Mutating an antibody Fv against a Mycolicibacterium DUF4242 protein

The target is a small DUF4242 domain-containing protein from Mycolicibacterium, possibly one domain of a longer chain. Its site spans two helices, a neighboring loop and nearby strands, mixing hydrophobic and charged side chains. Nothing here has been assayed: every structure and every change in binding is a model's prediction.

Target sequence: MGDGRSATNFLAEWYLADLAEATVDDITTRIRTATEVTTAEGAPIRLVATLAVPSDEVLYGVFDAASSDAVVAACLRAGFPQQRLSCDVLTRFASGAA

Starting Fv: VH: QVQLQESGPGLVKPSETLSLTCTVSGGSISSDIYFWGWIRQPPGKGLEWIGSIYSGGITDYNPSLKSRVTISVDTSKNQFSLKMNSMTAADTAVYYCAREDINLGTSSRGKYVIPADYWGQGTLVTVSS VL: QSALTQPPSVSGAPGQRVAISCTGSSANTGLISFVHWYQQLPRTAPKLLIYGNNKRPSGVPDRFSGSQSGTSASLVITGLQPEDEADYFCQSLESRTLARVFGTGTKVTVL

Predicted starting complex, target first:
Amino acid sequence: MGDGRSATNFLAEWYLADLAEATVDDITTRIRTATEVTTAEGAPIRLVATLAVPSDEVLYGVFDAASSDAVVAACLRAGFPQQRLSCDVLTRFASGAA
Amino acid sequence: QVQLQESGPGLVKPSETLSLTCTVSGGSISSDIYFWGWIRQPPGKGLEWIGSIYSGGITDYNPSLKSRVTISVDTSKNQFSLKMNSMTAADTAVYYCAREDINLGTSSRGKYVIPADYWGQGTLVTVSS
Amino acid sequence: QSALTQPPSVSGAPGQRVAISCTGSSANTGLISFVHWYQQLPRTAPKLLIYGNNKRPSGVPDRFSGSQSGTSASLVITGLQPEDEADYFCQSLESRTLARVFGTGTKVTVL
């Protein structure tokens, strides 16, 4: 489903040992940089958030992207191909978080 | 048993374009788990990454070289190539092609690090009048 | 721009331990989360020695080990052998450009 929309939310998962805060920051920056390059090449994509759960050895990435192909390309460019990609993700942030 | 072999001219005149080709054997260039890269080393100096290409044409370039470098793939010949415009004496170096492995190792964890796991033997390119 | 700094040389007698540091610059390097090490014997192409900070490819002796902490990484050679005399380069991926960045290189001399 993507009728009439230029962007939808996607959830990528990576199964990674040793997710220290510094490692998560590095991976997040690599993915953000990759999304900027992918967007400049004509496939709009933005990294919305990363969520790391070191005890489960999993990293999540939430993307706002024109297609799943854009997410796959950005993840590969960053050297972190996703192990699972969920499409049509419904994302809600708590309102009034200020 | 992947093997990489550089080919191309050993001598280039200043201001001209360098063209090098890397022939890949023992594996497919179209694989979805490798980048294919060019790295150079001036005589007696360190290593400098030039750029890398992924199947489907995704390219990344060293920002300092990006304006004059193009990397391309010819899947029918199992080759990838480097063009570098406006060569100067500072570009004299040994040029290596390399495979960058997104999935190095047999474990699904820790693969996401992109080392250059196989290198060609290198070819010296001299820029001289 | 981004640089990974290594000592120009280190030396040791056969059987000794040597360590090679790889340090990111404070201004531009970011994190050294995933560091690779290459050995370059004289007049040969580099060969992958350590990947992902501390993993050894098949065929690399266990006297070679790697570690990473903060903005620094280290390659350690224990039981130094004459054939270990070579240049050693670290390498990382610069997060802000995705550039593959090599260290300045270290010559290991076996006394």
């Amino acid at each position: 489903m993507g009728d009439g929309r230029s962007a939808t939310n996607f959830l990528a998962e990576w199964y990674l040992a040793d997710l220290a805060e510094a490692t998560v920051d590095d991976i997040t920056t690599r993915i953000r940089t990759a999304t900027e390059v992918t967007t400049a090449e004509g496939a709009p994509i933005r990294l919305v958030a990363t969520l790391a759960v070191p005890s489960d050895e999993v990293l999540y990435g939430v993307f706002d992207a024109a297609s799943s192909d854009a997410v796959v390309a950005a993840c590969l460019r960053a050297g972190f191909p996703q192990q699972r990609l969920s499409c049509d993700v419904l994302t809600r942030f708590a309102s009034g978080a200020a | 048993q992947v093997q990489l072999q550089e080919s191309g001219p050993g001598l280039v005149k200043p201001s001209e374009t360098l063209s090098l080709t890397c022939t890949v054997s023992g594996g497919s260039i179209s694989s979805d788990i490798y980048f294919w890269g060019w790295i150079r080393q001036p005589p007696g100096k360190g290593l400098e990454w030039i750029g890398s290409i992924y199947s489907g044409g995704i390219t990344d370039y060293n920002p300092s070289l990006k304006s004059r470098v193009t990397i391309s793939v010819d899947t029918s010949k199992n080759q990838f190539s480097l063009k570098m415009n406006s060569m100067t004496a500072a570009d004299t170096a040994v040029y290596y092609c390399a495979r960058e492995d997104i999935n190095l190792g047999t474990s699904s964890r820790g693969k996401y690090v992109i080392p250059a796991d196989y290198w060609g033997q290198g070819t010296l390119v001299t820029v001289s009048s | 721009q981004s640089a990974l700094t290594q000592p120009p040389s280190v030396s040791g007698a056969p059987g000794q331990r040597v360590a090679i540091s790889c340090t990111g610059s404070s201004a531009n390097t970011g994190l050294i989360s995933f560091v690779h090490w290459y050995q370059q014997l004289p007049r040969t192409a580099p060969k992958l020695l350590i990947y992902g900070n501390n993993k050894r490819p098949s065929g690399v002796p266990d006297r070679f080990s790697g570690s990473q902490s903060g903005t620094s990484a280290s390659l350690v050679i224990t039981g130094l052998q004459p054939e270990d005399e070579a240049d050693y380069f670290c390498q990382s991926l610069e997060s802000r450009t995705l550039a593959r960045v090599f260290g300045t290189g270290t010559k290991v001399t076996v006394l």

Numbering runs sequentially along each chain, not by an antibody scheme. Binder residues carry a VH or VL label, and unlabeled residues are the target's.

At the start, VH Phe35 and VH Tyr54 rest against Leu76, VH Asp60 forms a salt bridge with Arg77, and CDR-H3 reaches Tyr15, Glu57 and the loop around Phe80. The VL loops cover the helix running through Asp26, Arg30 and Thr33. This design is the current lead as the trials begin.

Trial 1 combines VL p.Phe34Tyr and VL p.Ser92Arg, and predicted affinity falls sharply. The model cannot place this variant reliably, so its contacts are unknown. In the current lead, VL Phe34 lies against Thr23, Ile27 and Phe80, a largely nonpolar patch that may not welcome a hydroxyl. VL Ser92 grazes Arg30, which another arginine could repel.

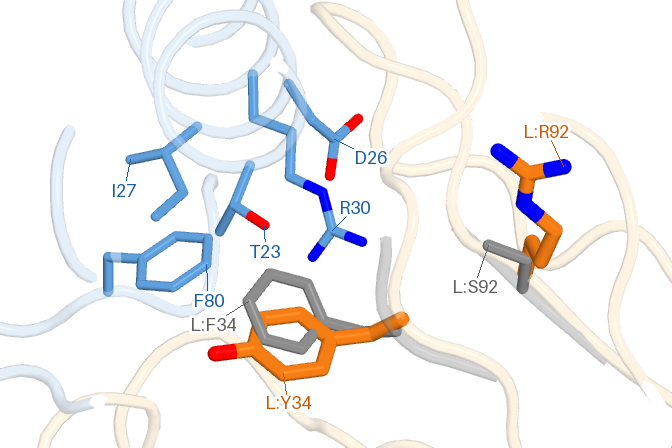
VL p.Phe34Tyr and VL p.Ser92Arg overlaid on the earlier pose near Ile27, Arg30 and Phe80, with old side chains gray, new ones orange and target residues blue. The close-ups each come from a single predicted structure, whose polar contacts are dashed; the text follows the consensus of the predictions, so the two can differ.

With VL p.Phe34Leu, VL p.Ser95Asp and VL p.Leu98Val, trial 2 brings a large decrease in predicted affinity. No dependable complex emerges. VL Ser95 hydrogen-bonds to Asp26, so aspartate would probably put acid beside acid. Valine may be too short to replace VL Leu98 across Arg30, Thr33, Ala34 and Arg77, and the aromatic ring beside Phe80 is gone too.

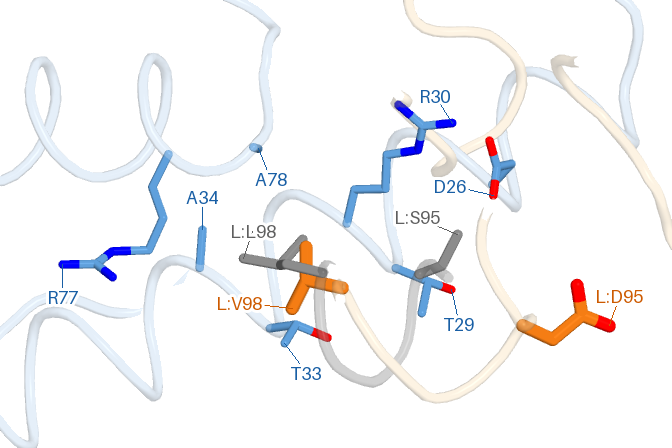
VL p.Leu98Val and VL p.Ser95Asp overlaid on the earlier pose near Asp26, Arg30, Thr33 and Arg77.

Trial 3 makes VH p.Asp32Ser, VH p.Asp60Tyr and VL p.Arg96Lys. Predicted affinity falls steeply, and the binding geometry is uncertain. VH Asp32 and VL Arg96 only brush the target, so the likeliest cost is at VH Asp60, where tyrosine cannot supply a countercharge for Arg77.

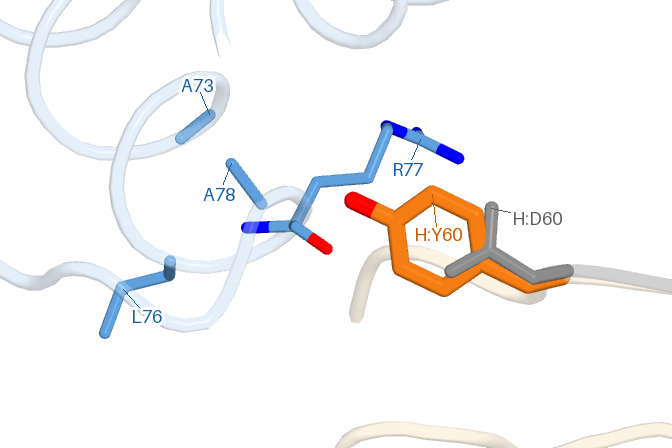
VH p.Asp60Tyr overlaid on the earlier pose near Leu76 and Arg77.

In trial 4, VH p.Ile58Gly, VL p.Leu31Ala and VL p.Thr97Ser make predicted affinity decrease greatly. All three shorten side chains: VH Ile58 leans on Ala73, while VL Leu31 and VL Thr97 skim Ala22 and Thr33, respectively. Without a trustworthy pose, these modest contacts do little to explain the loss.

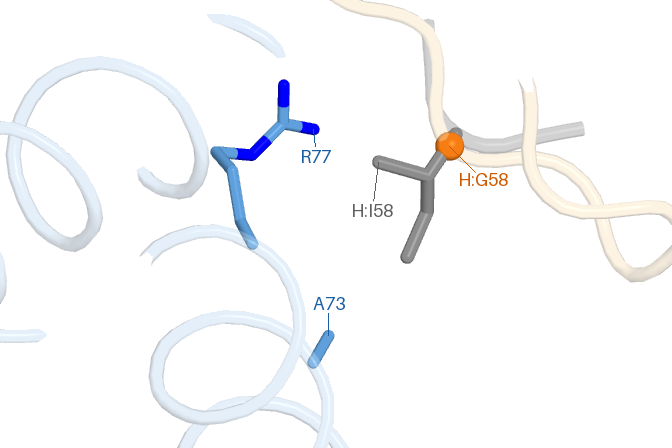
VH p.Ile58Gly overlaid on the earlier pose near Ala73 and Arg77.

Trial 5 pairs VH p.Phe35Ile with VH p.Asn103Tyr, and predicted affinity rises. VH Ile35 keeps the hydrophobic contact with Leu76, while VH residue 103 makes no lasting contact before or after. Elsewhere, VH Tyr54 gains Arg77, and VH Gly110 and VH Val113 form main-chain hydrogen bonds with Tyr15 and Gly79, although packing on Ala73, Tyr15 and Gly79 is lost. The loops may simply settle better, but neither mutation can be credited alone. Both carry forward into the current lead.

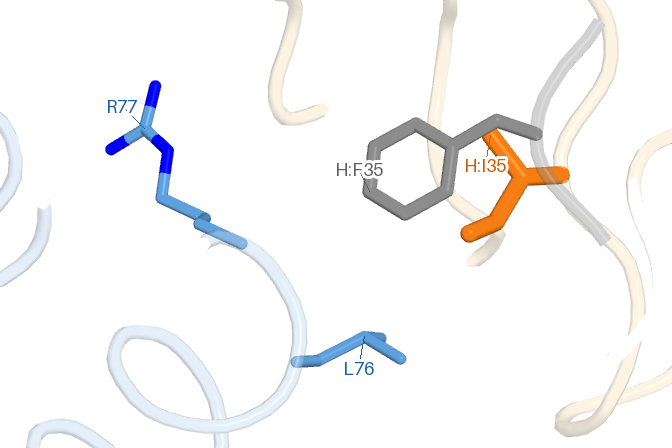
VH p.Phe35Ile beside Leu76 and Arg77.

For trial 6 the mutations are VH p.Asp60Val, VH p.Ile102Tyr and VL p.Ala27Asp; predicted affinity falls a long way. The model finds no convincing placement. Valine removes the charge that pairs with Arg77, and tyrosine may crowd the space VH Ile102 fills against Leu76 and Pro81. VL Ala27 has no persistent contact to lose.

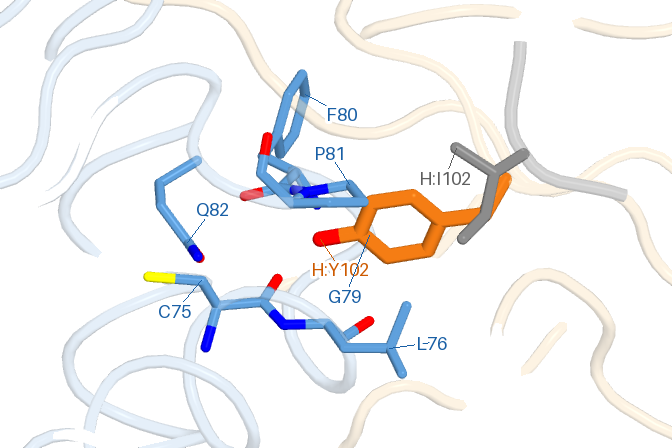
VH p.Ile102Tyr overlaid on the earlier pose near Leu76, Gly79 and Pro81.

Trial 7 introduces VH p.Ile58Val, VH p.Arg109His and VL p.Leu98Asn, with a large decrease in predicted affinity. The pose is unresolved. Both VH positions are now peripheral, which points toward VL Leu98: a polar amide is probably a poor substitute against Ala34 and the aliphatic stems of Arg30 and Arg77.

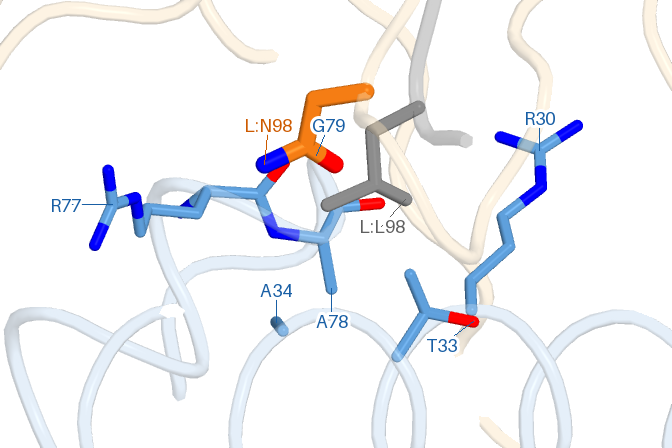
VL p.Leu98Asn overlaid on the earlier pose near Arg30, Ala34 and Arg77.

Trial 8 joins VH p.Ile58Gly to VH p.Ala116Pro, and predicted affinity falls heavily. The Fv docks differently, with the VH Gly58 backbone hydrogen-bonding to Asp69, where the isoleucine had glancing contacts with Glu41, Ala73 and Arg77. VH residue 116 stays off the target, but proline restricts the backbone and could reshape CDR-H3 from its base.

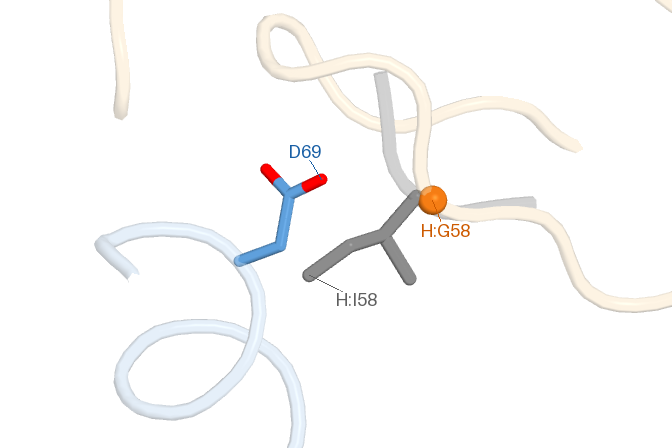
VH p.Ile58Gly near Asp69, with the old binder overlaid on the new pose.

After VH p.Ile114Arg and VL p.Ser33Ile in trial 9, predicted affinity decreases sharply. VL residue 33 trades a hydrogen bond to Asp26 for packing against Ala22, Thr23 and Asp26, and VH Arg109 regains Tyr15. The contacts do not account for so large a loss. VH residue 114 holds no contact in either form, though a charge there might disturb CDR-H3.

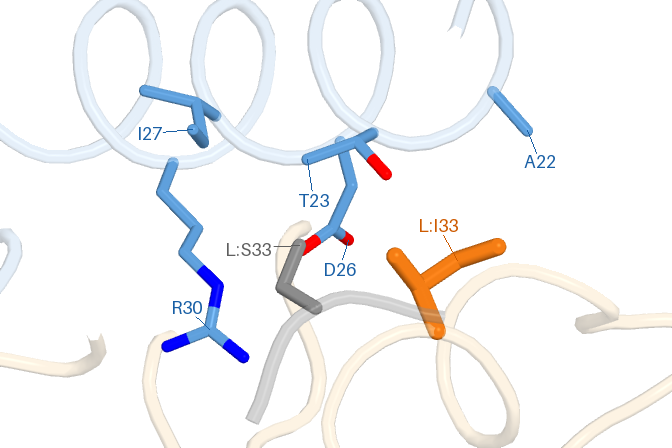
VL p.Ser33Ile beside Ala22, Thr23 and Asp26.

Trial 10 carries VH p.Gly110Ser, VL p.Phe34Thr and VL p.Leu93Val. Predicted affinity falls steeply, with no reliable model of the complex. VH Gly110 bonds to the Tyr15 backbone, perhaps in a conformation that serine disfavors. The smaller VL side chains may fall short of Phe80 and Arg30, which VL Phe34 and VL Leu93 respectively reach.

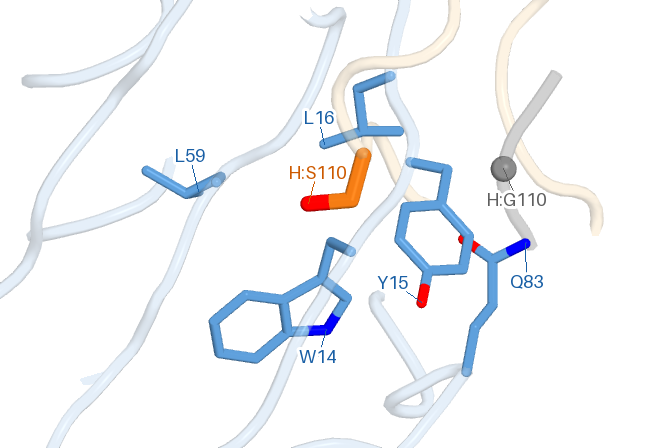
VH p.Gly110Ser overlaid on the earlier pose near Tyr15, Leu16 and Gln83.

A large decrease in predicted affinity follows VH p.Arg109Lys and VL p.Leu98Ile in trial 11. VH Lys109 forms a salt bridge with Glu57, where the arginine only skirted Tyr15, Ala17 and Gln83, but CDR-H3 loses contacts with Gly79 and Gln83. VL Ile98 keeps Thr33 and Arg77 while giving up Arg30 and Ala34. Leucine and isoleucine branch at different carbons, so shape may matter here as much as hydrophobicity.

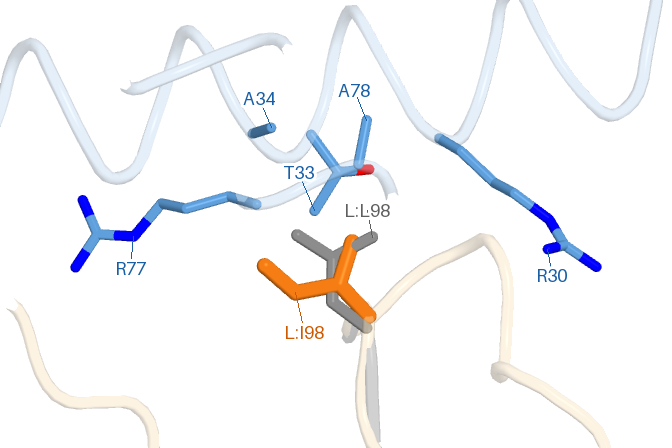
VL p.Leu98Ile among Arg30, Thr33, Ala34 and Arg77.

Trial 12 combines VH p.Ile58Gly, VH p.Asp117His and VL p.Ser33Ile, and predicted affinity increases. The pose shifts, and VL Ile33 again exchanges the Asp26 hydrogen bond for packing along Ala22, Thr23 and Asp26. VH Gly58 remains marginal, and VH residue 117 stays clear of the target. VH Arg109 picks up Tyr15 and VL Ser95 picks up Arg30, while the main-chain bonds gained in trial 5 disappear, as does the VH Lys111 contact with Gln83.

All three mutations enter the current lead. Two of them appeared separately in trials 8 and 9, which casts suspicion on their partners there, VH Pro116 and VH Arg114. Alternatively, the benefit may depend on VH His117 or on the whole combination.

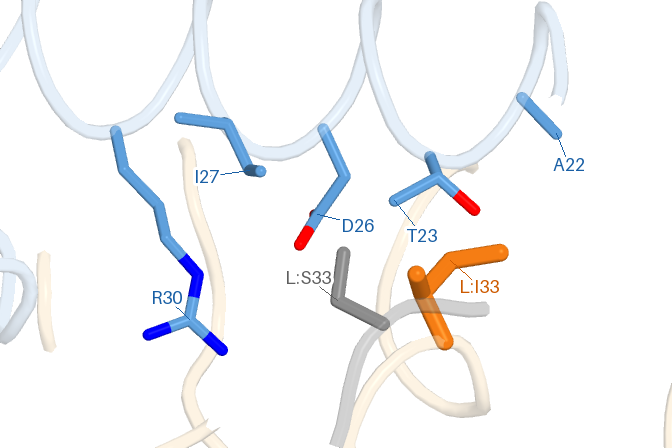
VL p.Ser33Ile alongside Ala22, Thr23, Asp26 and Ile27.

In trial 13, with VH p.Ser108Tyr, VH p.Tyr112Phe and VL p.Ser95Asp, predicted affinity falls greatly. VH Ser108 hydrogen-bonds to Glu57, whereas the tyrosine finds no stable partner. VH Phe112 leaves Gln83 for faint contact with Gly79 and Pro81. VL Asp95 keeps the serine's contacts but sits close to Asp26, the like-charge pairing suspected in trial 2. Renewed CDR-H3 contacts with Gly79 and Gln83 evidently do not compensate.

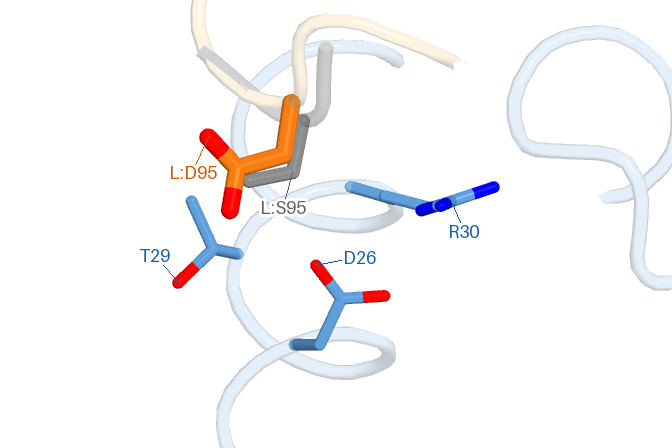
VL p.Ser95Asp beside Asp26, Thr29 and Arg30.

Trial 14 applies VH p.Ile35Phe, VH p.Thr59Gly and VL p.Gly30Ser; predicted affinity decreases steeply. The restored VH Phe35 meets Arg77 instead of Leu76, and VH Ile102 also loses Leu76. VH Gly59 keeps the backbone bond to Arg77 but drops the one to Glu41, while VL residue 30 still just grazes Asp26. Uncovering Leu76 plausibly outweighs the polar contacts gained with Glu57 and Asp26.

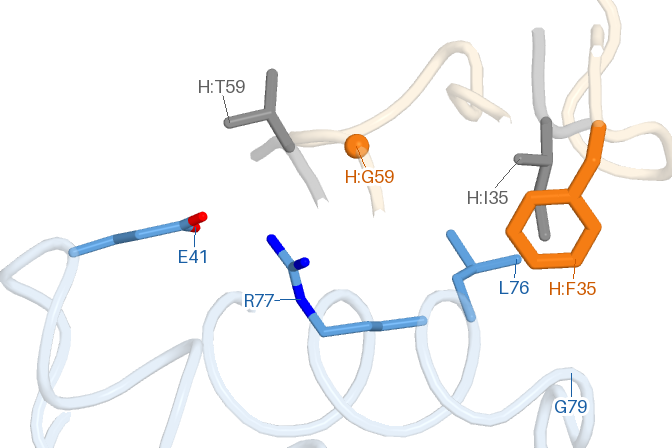
VH p.Thr59Gly and VH p.Ile35Phe near Glu41, Leu76 and Arg77.

VH p.Ser108Thr, VH p.Tyr112Ile and VL p.Leu93His make up trial 15, and predicted affinity falls sharply. The Fv shifts. Even threonine fails to keep the Glu57 hydrogen bonds, and VH Ile112 only brushes Gln83. VL His93 swaps packing against Arg30 for a backbone hydrogen bond and contacts with Ala78 and Gly79. VH Thr59 lets go of Arg77 and VH Asp32 approaches the like-charged Asp69, so the cost is probably spread widely.

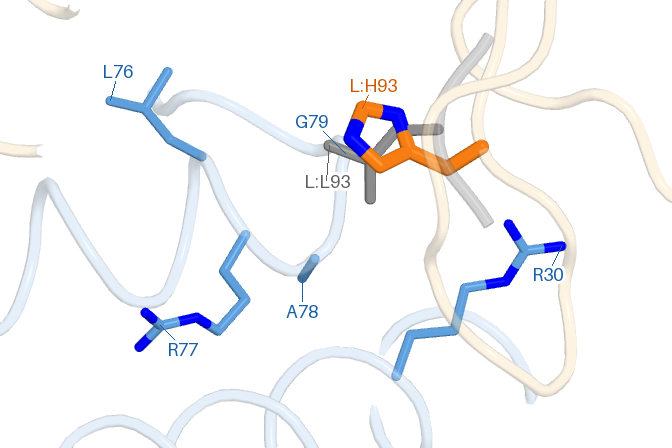
VL p.Leu93His near Arg30, Ala78 and Gly79, with the old binder overlaid on the new pose.

Trial 16 alters CDR-L3 with VL p.Leu93Val, VL p.Ser95Arg and VL p.Arg96Gln, giving a large decrease in predicted affinity. No pose can be trusted. VL Ser95 sits against Thr29 and Arg30, where arginine would add bulk and like charge, and valine may again lose the reach of VL Leu93. VL Arg96 has little contact to give up.

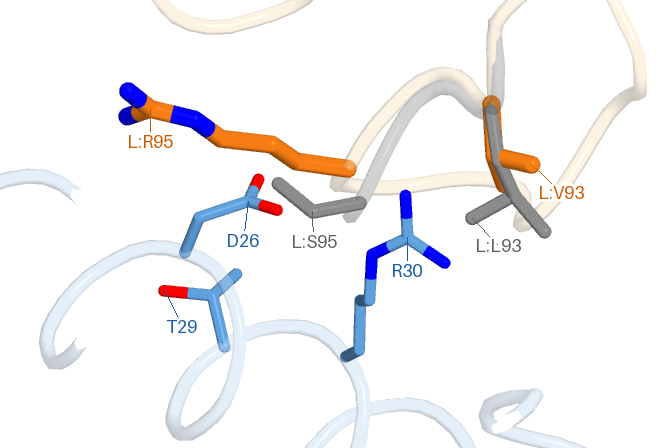
VL p.Ser95Arg and VL p.Leu93Val overlaid on the earlier pose near Asp26, Thr29 and Arg30.

Trial 17 makes two conservative mutations, VH p.Ile35Leu and VH p.Asp60Glu. Predicted affinity falls, though less than in the other losses. VH Leu35 makes only light contact with Leu76, and the longer VH Glu60 keeps the Arg77 salt bridge but no longer lies against that residue. VH Tyr54 moves from Arg77 to Ala73, and VL Ile33 loses Ala22. Despite gains at Pro81 and Asp26, the same chemistry seems to fit more loosely.

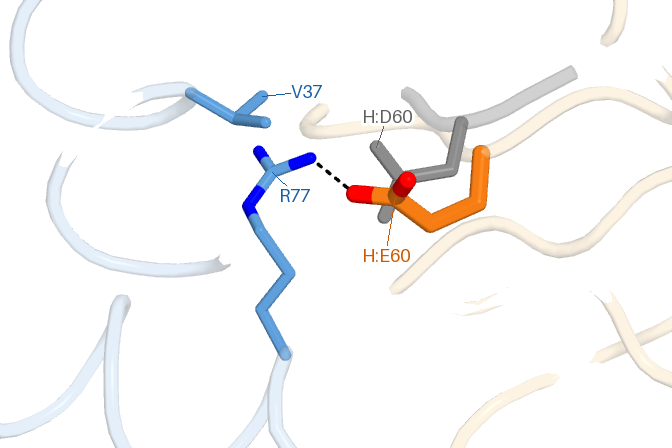
VH p.Asp60Glu near Val37 and Arg77.

With VH p.Gly58Asp, VH p.Ile102Pro and VL p.Arg96Lys in trial 18, predicted affinity decreases greatly. The placement is uncertain. Proline could bend CDR-H3 and forfeit the VH Ile102 contacts with Leu76 and Pro81, while VH Asp58 might bring an acid near Glu41. The VL mutation keeps the charge at a marginal position.

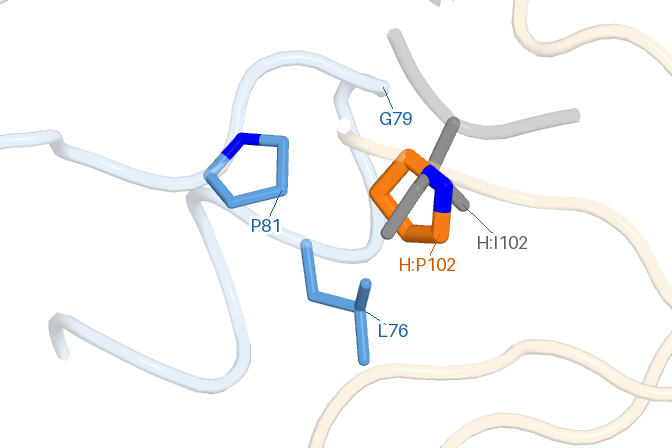
VH p.Ile102Pro overlaid on the earlier pose near Leu76, Gly79 and Pro81.

The best design overall comes from trial 12, carrying VH p.Phe35Ile, VH p.Ile58Gly, VH p.Asn103Tyr, VH p.Asp117His and VL p.Ser33Ile. Its predicted affinity is far above the start's, and its interface is modeled with confidence.

Final Fv: VH: QVQLQESGPGLVKPSETLSLTCTVSGGSISSDIYIWGWIRQPPGKGLEWIGSIYSGGGTDYNPSLKSRVTISVDTSKNQFSLKMNSMTAADTAVYYCAREDIYLGTSSRGKYVIPAHYWGQGTLVTVSS VL: QSALTQPPSVSGAPGQRVAISCTGSSANTGLIIFVHWYQQLPRTAPKLLIYGNNKRPSGVPDRFSGSQSGTSASLVITGLQPEDEADYFCQSLESRTLARVFGTGTKVTVL

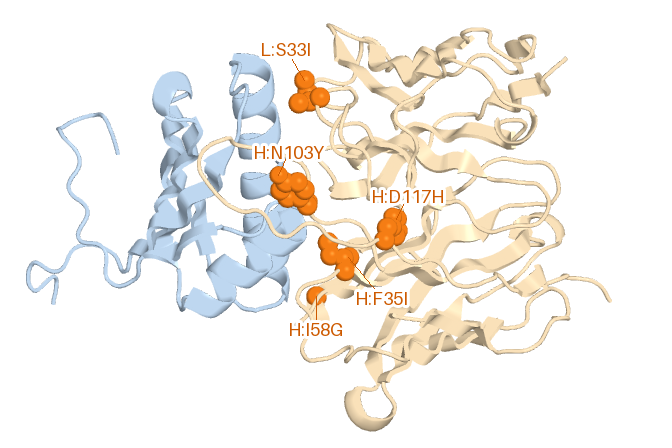
The whole final complex, with the target pale blue, the binder pale orange and side chains that differ from the start as orange spheres.

Since every trial changes several residues, the preferences at single positions are inferences. The predictions favor close hydrophobic cover of Leu76 and Pro81 by isoleucines at VH positions 35 and 102, with VH Tyr54 spanning Leu76 and Arg77. Arg77 suits a short acid at VH position 60 and a backbone bond from VH Thr59. Glu57 suits a small hydrogen-bonding serine at VH position 108, with VH Tyr112 against Gln83.

On the VL side, they favor phenylalanine at position 34 against Ile27 and Phe80, leucines at 93 and 98 along Arg30, and a small neutral residue at 95. VL Ile33 fits along Ala22 and Thr23 in the right combination, and VH position 58 can do without a side chain. The predictions argue against like charges near Asp26 or Arg30, shortened or rebranched VL leucines, proline in CDR-H3, and accepting a new salt bridge at the expense of existing packing.